# Nanobody swaps against a putative TPR domain-containing protein from Campylobacter

Target, the Campylobacter putative TPR domain-containing protein: MQKINRLIGENKLDEALDLALDKLDKLNFDFKRFAGEISPEILEILRLISIIYYSKKEIMNSTEILLKTNNLTKQKFKNEPEIYAEIYADINNDLALNFKILKDYASALKFFEISSFVKKNLGADFIGEYAASLSEIAEIYAIKKDYKKACETYEKILEICKRNFNQNQTDWAEFYAQNLFYHSVAMFYNGAEFKNFLNKSIEISKNFKLSTAKQEKFLEFLKVQK

Starting nanobody binder, numbered sequentially along the chain: QVQLVETGGGLVQTGGSLRLSCKASGRTFGIRSEGWFRQAPGKERDFVAKIRYIYGYTTYADSVKGRFTISRDNASNMVYLLMNNLKPEDTAVYYCAAEVRPLFERKHPIYEMYWGQGTQVTVSS

Predicted complex (target, then binder):
């Protein structure tokens, strides 16, 4: 597993795939038949294969592997949720990301909602990943121009951000600043007061030496709207 | 950051037993699993055992199945490797490791590995 992750990070994708397939064979999982023993390790290797295809720009192959893997994982999650909840949430998140890239927003929402529900039930250790899933959902509502639902979702995200940023600024600063910005944009299009959120986003970004490029671009856009 | 400190290594005779301990400190949320790897002289670091942080699911290398047991004490943030029926080929530096998920990754996440300093296990003939 560690070697596969390193090879993906080094962009040695063919070597990563060969290693992943070899490990599946040694674990008695037949990749061509998509059948064999099922364990969290086998499911994680299958998930990594989908990431390798994604990194190779083969989004359809990545999605096909994830759909097949999700079918196997869902059955295990149903029977042994304590063992399989984490990998089930990961696979549904990856599916959602792929469907978002394919602009199938209905499917993307479906899979983000499953992932976020499982992450919420896993508890406080998953609060960052839960908030990240909500951020993806809010973005999809904004893409669909449902700015009311986008704003409602960002309000939930910002509540989580406020609590966690007060306790750990370094870890939460970037995510908080990004979501303050996205919320400000959604509020603008919803016809509501937005400048306080935009200003706070810029303030946190500057204080933590984060880029303000998106905020500055939005400010330039606002000048032209006059 | 996660900090990992190993203890319990040493010299033991063939057929003997040892228990390795790993204390995790610092930031401990976001840990997916903890485990043990080993490195014999002149070889790459090999997987030994791991345990999922939340629900305790365990995985073992074939060479140690039935002889080694990994366990976790949630109250003390300790991970243990009980090594029974030790063989000379088990001689290595043993490393505690943690697999940590990205807190906010909005792309397909790849988990990061954190390592302890290692502890020597020597199994005499």
């Amino acid at each position: 597993m560690q070697k596969i992750n390193r090879l993906i990070g080094e962009n040695k994708l063919d070597e990563a795939l060969d290693l992943a397939l070899d490990k599946l064979d040694k674990l008695n999982f037949d990749f061509k038949r998509f059948a064999g023993e099922i364990s969290p390790e086998i499911l994680e290797i299958l998930r990594l294969i989908s990431i390798i295809y994604y990194s190779k720009k083969e989004i359809m192959n990545s999605t096909e592997i994830l759909l097949k893997t999700n079918n196997l994982t869902k059955q295990k999650f149903k029977n042994e949720p304590e063992i399989y909840a984490e990998i089930y949430a990961d696979i549904n998140n990856d599916l959602a990301l792929n469907f978002k890239i394919l602009k199938d927003y209905a499917s993307a929402l479906k899979f983000f909602e499953i992932s976020s529900f499982v992450k919420k039930n896993l508890g406080a250790d998953f609060i960052g990943e839960y908030a990240a899933s909500l951020s993806e959902i809010a973005e999809i509502y904004a893409i669909k121009k449902d700015y009311k639902k986008a704003c409602e979702t960002y309000e939930k995200i910002l509540e989580i951000c406020k609590r966690n940023f007060n306790q750990n600024q370094t870890d939460w600063a970037e995510f908080y600043a990004q979501n303050l910005f996205y919320h400000s944009v959604a509020m603008f299009y919803n016809g509501a007061e937005f400048k306080n959120f935009l200003n706070k986003s810029i303030e946190i970004s500057k204080n933590f030496k984060l880029s303000t490029a998106k905020q500055e671009k939005f400010l330039e856009f606002l000048k032209v709207q006059k | 950051q996660v900090q990992l400190v190993e203890t319990g290594g040493g010299l033991v005779q063939t057929g003997g037993s040892l228990r390795l301990s790993c204390k995790a400190s610092g930031r401990t949320f976001g840990i997916r699993s903890e485990g043990w790897f080993r490195q014999a002289p002149g070889k790459e670091r090999d997987f030994v055992a791991k345990i999922r942080y939340i629900y305790g699911y365990t995985t073992y290398a074939d060479s140690v199945k039935g002889r080694f047991t990994i366990s976790r004490d949630n109250a003390s943030n300790m991970v243990y490797l009980l090594m029974n029926n030790l063989k000379p080929e088990d001689t290595a530096v043993y490393y505690c490791a943690a697999e940590v998920r990205p807190l906010f990754e909005r792309k397909h996440p790849i988990y990061e590995m954190y390592w302890g300093q290692g502890t020597q296990v020597t199994v005499s003939s």

All structures and binding outcomes here are computed rather than measured.

## Candidate 1: G30->A

Problem. Compared with the starting binder, does G30->A improve predicted binding?

Solution. Yes, predicted binding improves, and this becomes the running best. In the binder's CDR1 loop, G30 grazes target D125, whereas alanine makes no lasting contact. The contacts do not explain the gain, though alanine may restrain a flexible loop.

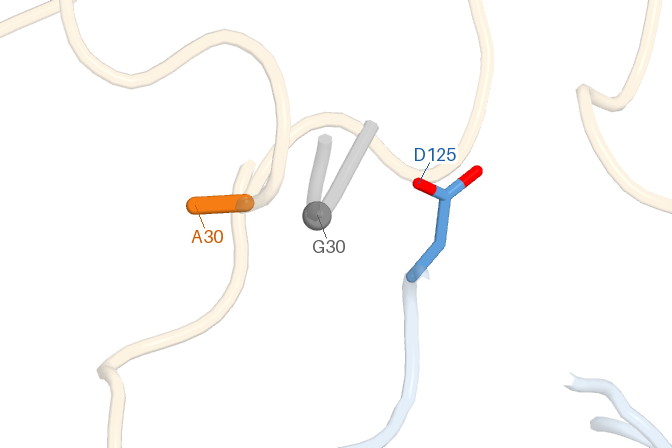
G30->A near target D125, with the old residue gray, the new one orange and the target blue. The close-ups each come from a single predicted structure, whose polar contacts are dashed; some don't hold up in repeat predictions, and the text doesn't count them.

## Candidate 2: F29->H, R106->F

Problem. Are F29->H and R106->F good or bad for predicted binding?

Solution. Bad, by prediction; the running best stays. In CDR3, R106 forms salt bridges with target E136 and E139 and a hydrogen bond with S135. Phenylalanine trades these for packing against target F175. In CDR1, F29 rests on target D171, while histidine only brushes D125. Losing the charge pairs is a plausible cause, but neither swap is isolated.

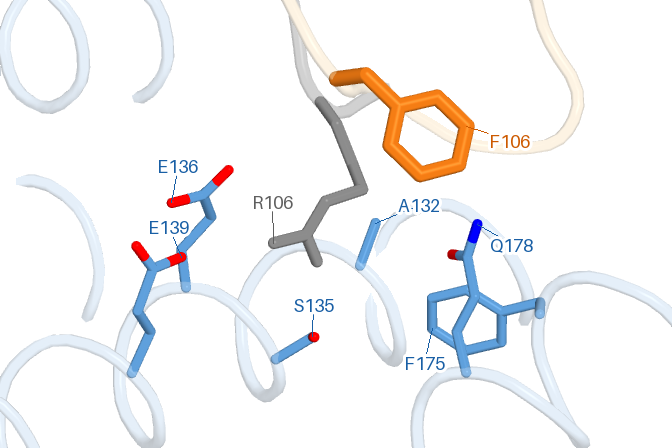
R106->F with target S135, E136, E139 and F175.

## Candidate 3: Y53->R, H108->P

Problem. Is Y53->R with H108->P a gain, a loss or neutral for predicted binding?

Solution. A large predicted gain, and both swaps join the running best. Proline at CDR3 position 108 keeps histidine's packing against target I51, Y54, D94 and L97 but drops its hydrogen bonds to N98 and the D94 backbone. In CDR2, Y53 skims target D125, and arginine has no steady partner. The contacts offer no clear explanation: proline may stiffen the loop, or arginine may suit the acidic surroundings.

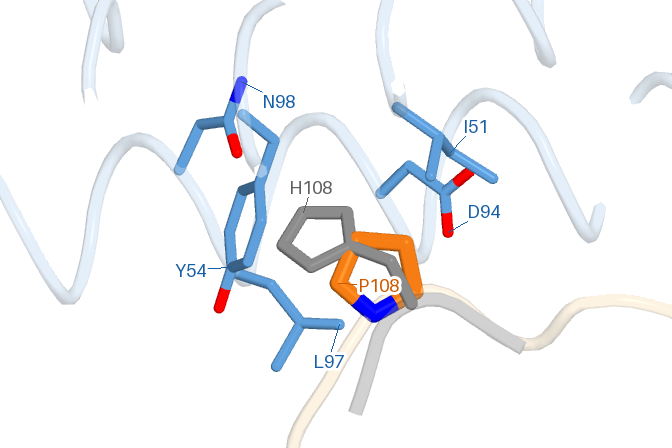
H108->P among target I51, Y54, D94, L97 and N98.

## Candidate 4: Y57->R, L103->I, R106->N

Problem. Is it true that Y57->R, L103->I and R106->N leave predicted binding unaffected?

Solution. No, predicted binding drops, so the swaps are discarded. CDR2 position 57 loses its packing against target I83, and neutral, shorter N106 gives up the salt bridges to target E136 and E139. In CDR3, I103 meets target G128 and E129 more closely than leucine does, apparently without making up the difference.

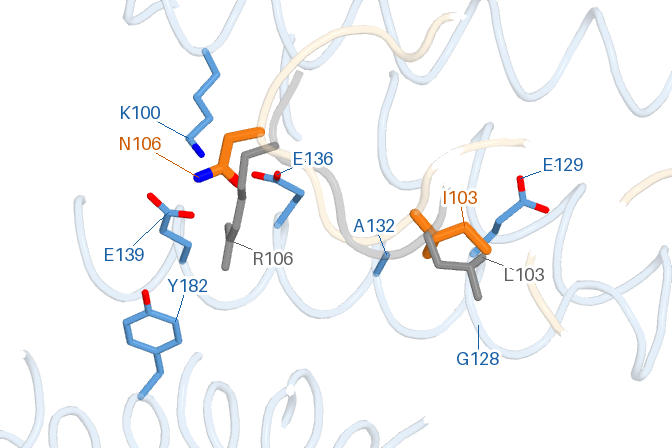
R106->N and L103->I with target G128, E129, E136 and E139.

## Candidate 5: I110->N

Problem. What is the call on I110->N: keep, cut or indifferent?

Solution. Cut; predicted binding worsens sharply. In CDR3, I110 nestles against target N5, I8 and I51. With asparagine, the binder cannot be placed reliably, so the new contacts are unknown. This lone swap suggests that the largely nonpolar patch needs a hydrophobic partner.

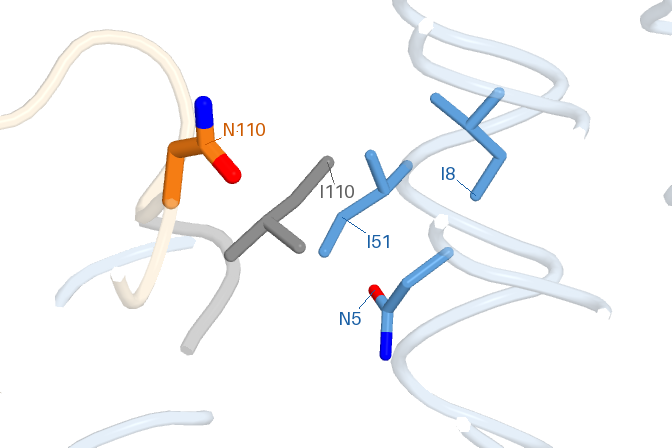
I110->N with target N5, I8 and I51.

## Candidate 6: R101->K, P109->G

Problem. How do R101->K and P109->G alter recognition of the target?

Solution. Predicted recognition worsens, and neither CDR3 swap is kept. R101 bridges to both target D90 and E129, whereas lysine holds only D90 and sits near the target's positive R47. G109 loses proline's backbone hydrogen bond to that R47. Lysine's smaller charged group, glycine's flexibility or both may be responsible.

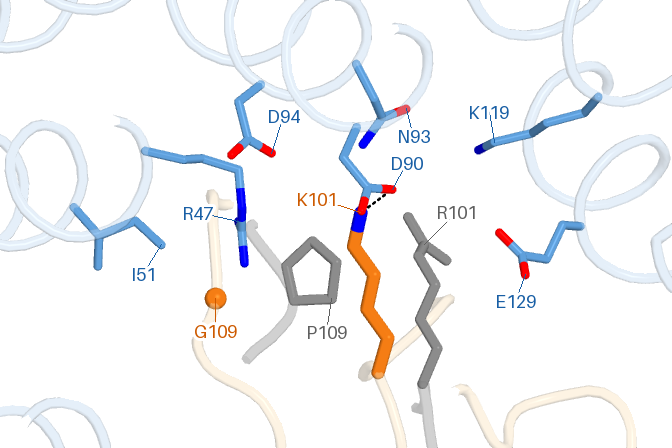
R101->K and P109->G with target R47, D90 and E129.

## Candidate 7: R27->Y, I54->V, R106->N

Problem. Against the running best, do R27->Y, I54->V and R106->N improve predicted binding?

Solution. No, predicted binding declines steeply, and the running best stands. In CDR1, Y27 forfeits arginine's salt bridge to target D171. In CDR2, the smaller V54 no longer reaches target L122. N106 exchanges the bridges to target E136 and E139 for a backbone hydrogen bond to target Y54. Removing two positive charges from acidic partners probably hurts, although the blame cannot be divided.

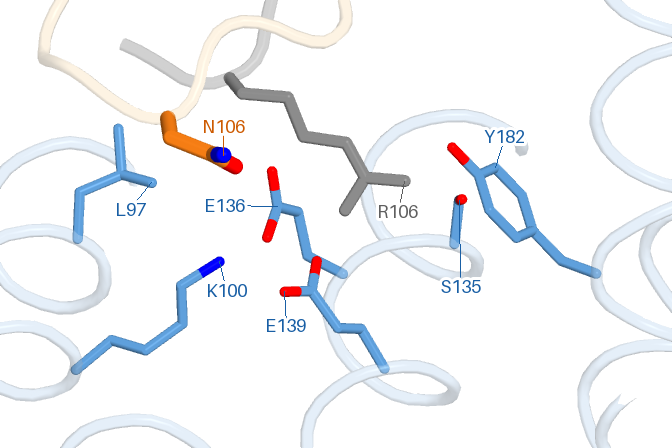
R106->N with target K100, S135, E136 and E139.

## Candidate 8: R52->K, Y55->S, P109->A

Problem. Good or bad for predicted binding: R52->K, Y55->S and P109->A?

Solution. Good, by prediction, and all three enter the running best. In CDR2, R52 hydrogen-bonds to the backbone of target I83, while lysine forms salt bridges with target E44 and E86. Position 55 moves its packing from target E82 to I83, and A109 preserves the backbone bond to target R47. Binder K50 and R53 also gain bridges to target E44 and D125, respectively. Better charge pairing across CDR2 may explain the group's gain.

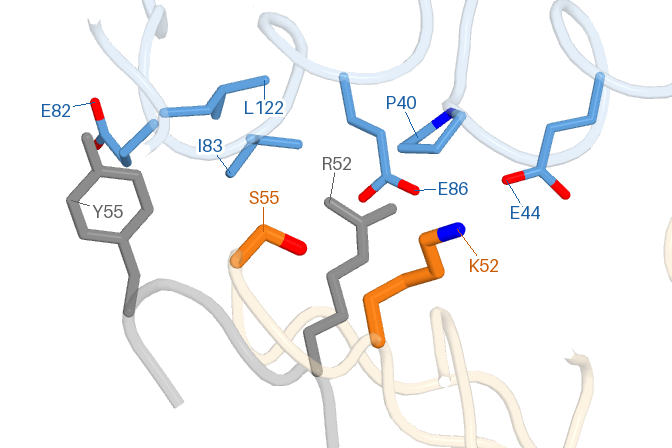
R52->K and Y55->S with target E44, E82, I83 and E86.

## Candidate 9: I54->L, P108->H

Problem. Which label fits the predicted effect of I54->L with P108->H: gain, loss or neutral?

Solution. Neutral for predicted binding, so the running best remains. L54 keeps target F126 and adds L122. H108 packs against the same residues as proline and regains a hydrogen bond to target N98. Unless the swaps offset each other, either residue serves at 108, which cautions against crediting proline alone for candidate 3.

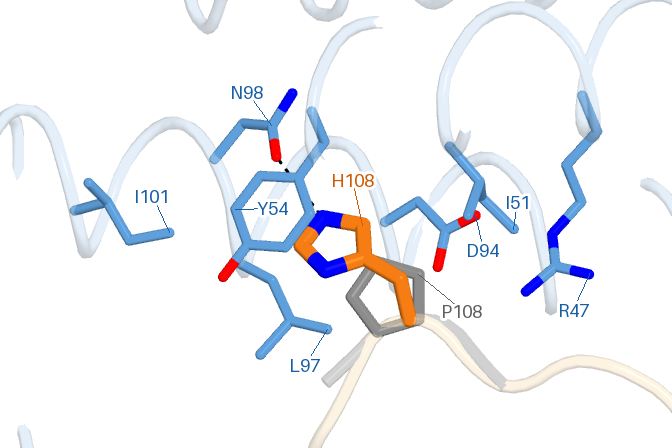
P108->H among target I51, Y54, D94, L97 and N98.

## Candidate 10: F104->H, A109->F, I110->W

Problem. Would F104->H, A109->F and I110->W leave predicted binding unaffected?

Solution. No, predicted binding falls a long way, and these CDR3 swaps are dropped. H104 retains phenylalanine's contacts with target G128, W172 and F175. F109 adds packing against target R47 and D90, and W110 adds target N5 and G9 to I8 and I51. Lost contacts therefore do not explain the result. Histidine may be too polar for the aromatic patch, or the two bulky rings may crowd the loop.

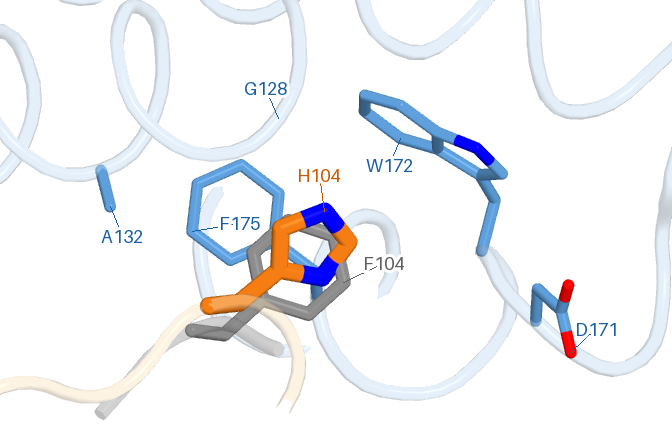
F104->H with target G128, W172 and F175.

## Candidate 11: K50->Q, Y57->Q, L103->I

Problem. Keep, cut or indifferent: K50->Q, Y57->Q and L103->I?

Solution. Cut; predicted binding is much weaker. Uncharged Q50 loses the salt bridge to target E44, and Q57 loses tyrosine's packing against target P40 and I83. Position 103 shifts from target D171 to G128 and E129. Binder K52 also lets go of target E86, so a loosened CDR2 is a reasonable inference.

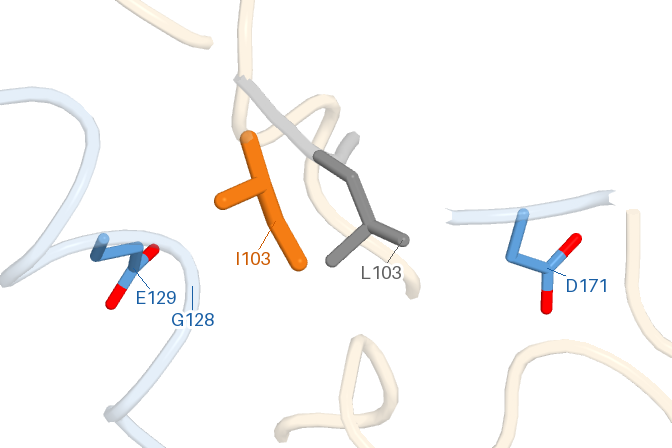
L103->I with target G128, E129 and D171.

## Candidate 12: R27->H, I54->M

Problem. How do R27->H and I54->M change the way the binder recognises the target?

Solution. Predicted recognition is essentially unchanged, and neither swap is adopted. H27 replaces the salt bridge to target D171 with a hydrogen bond and packing. M54 stays against target F126 and adds L122. Each seems able to do a similar job to the residue it replaces.

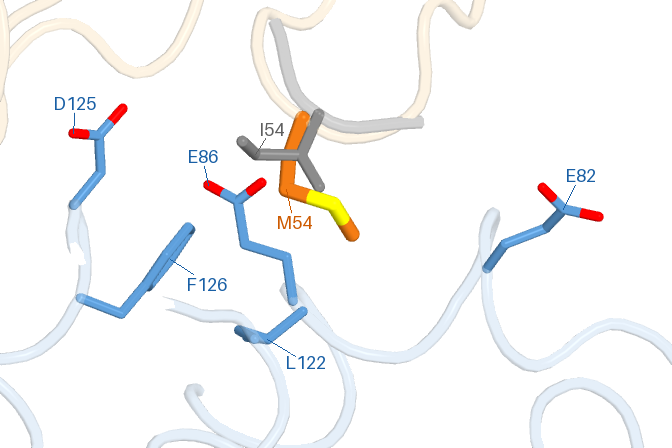
I54->M with target L122 and F126.

## Candidate 13: R32->D, I54->F, L103->M

Problem. Do R32->D, I54->F and L103->M improve predicted binding over the running best?

Solution. No, predicted binding declines, so the running best holds. In CDR1, R32 bridges to target E129, lies against F126 and hydrogen-bonds to the D125 backbone. Aspartate loses all of this and puts a negative charge near target E86. F54 spreads from target F126 onto E86 and L122, while M103 leaves target D171 and merely grazes G128 and E129. The charge reversal is a likely contributor, though untested alone.

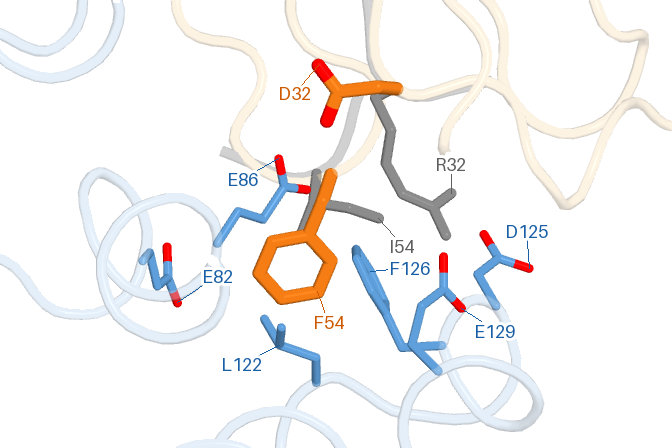
I54->F and R32->D with target E86, L122, D125, F126 and E129.

## Candidate 14: Y57->L, K107->F, A109->Y

Problem. Are Y57->L, K107->F and A109->Y good or bad for predicted binding?

Solution. Very bad, by prediction, and none is retained. L57 keeps target P40 but loses I83. In CDR3, K107 lies against target Y54, which phenylalanine only brushes. Y109 adds a hydrogen bond to target D90, while binder K50 loses its bridge to target E44. Thinner packing or excess bulk at 109 could each contribute.

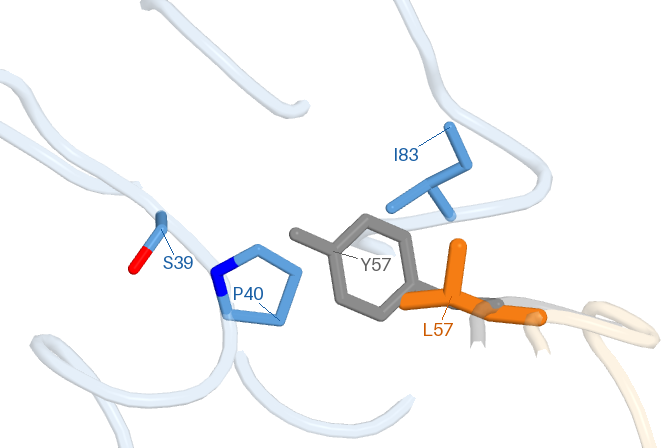
Y57->L with target S39, P40 and I83.

## Candidate 15: R53->P, Y57->T, P108->L

Problem. Are R53->P, Y57->T and P108->L a gain, a loss or neutral for predicted binding?

Solution. A large predicted loss, leaving the running best in place. P53 cannot form arginine's salt bridge to target D125, and T57 loses target P40 and I83. L108 keeps proline's neighbours and adds target N98. The binder also shifts on the target, and its K50 and K52 both part from target E44. The swaps may together unseat CDR2.

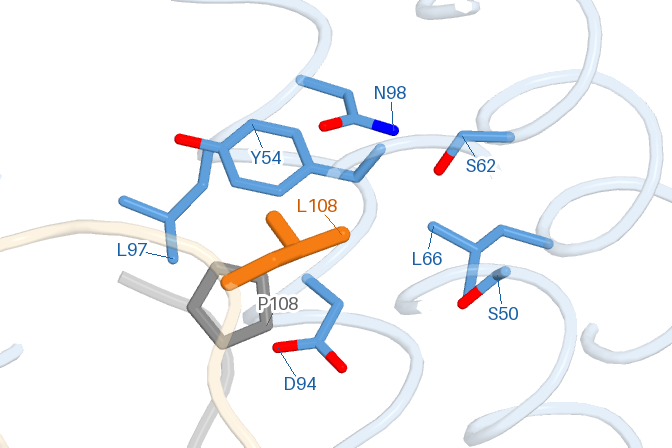
P108->L among target Y54, D94, L97 and N98.

## The resulting design

The overall best is candidate 8, which carries G30->A, R52->K, Y53->R, Y55->S, H108->P and P109->A. It is predicted to bind far better than the starting nanobody, with a confidently modelled interface.

Final sequence: QVQLVETGGGLVQTGGSLRLSCKASGRTFAIRSEGWFRQAPGKERDFVAKIKRISGYTTYADSVKGRFTISRDNASNMVYLLMNNLKPEDTAVYYCAAEVRPLFERKPAIYEMYWGQGTQVTVSS

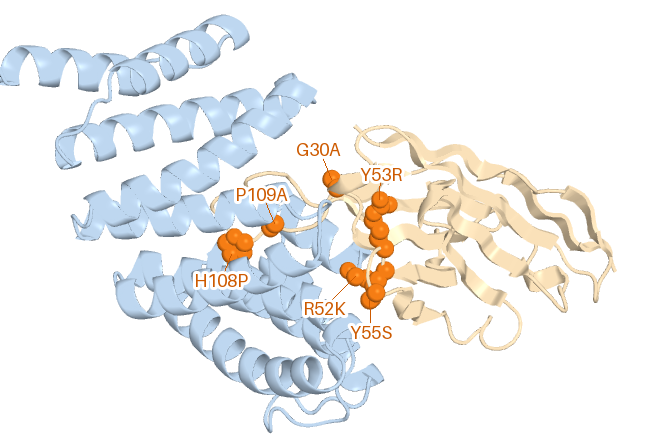
The whole final complex, with the target pale blue, the binder pale orange and side chains that differ from the start as orange spheres.

## What this target wants from a binder

The predictions favor positive side chains facing the target's acidic residues. With the binder named first, the pairs are R27 with D171, R32 with E129, K50 with E44, K52 with E44 and E86, R53 with D125, R101 with D90 and E129, and R106 with E136 and E139.

They also favor hydrophobic anchors. The clearest is binder I110 against target I8 and I51, supported by a single swap. Grouped swaps suggest keeping binder F104 against target W172 and F175, and binder Y57 against target P40 and I83. Binder position 109 bonds through its backbone and does well with alanine.

There appears to be latitude in the binder for isoleucine, leucine or methionine at 54, proline or histidine at 108, and histidine at 27. The predictions argue against polar asparagine at 110 and, on the weaker evidence of combined swaps, against an acid at 32, bulky rings at 109, or replacing Y57, L103 or R106.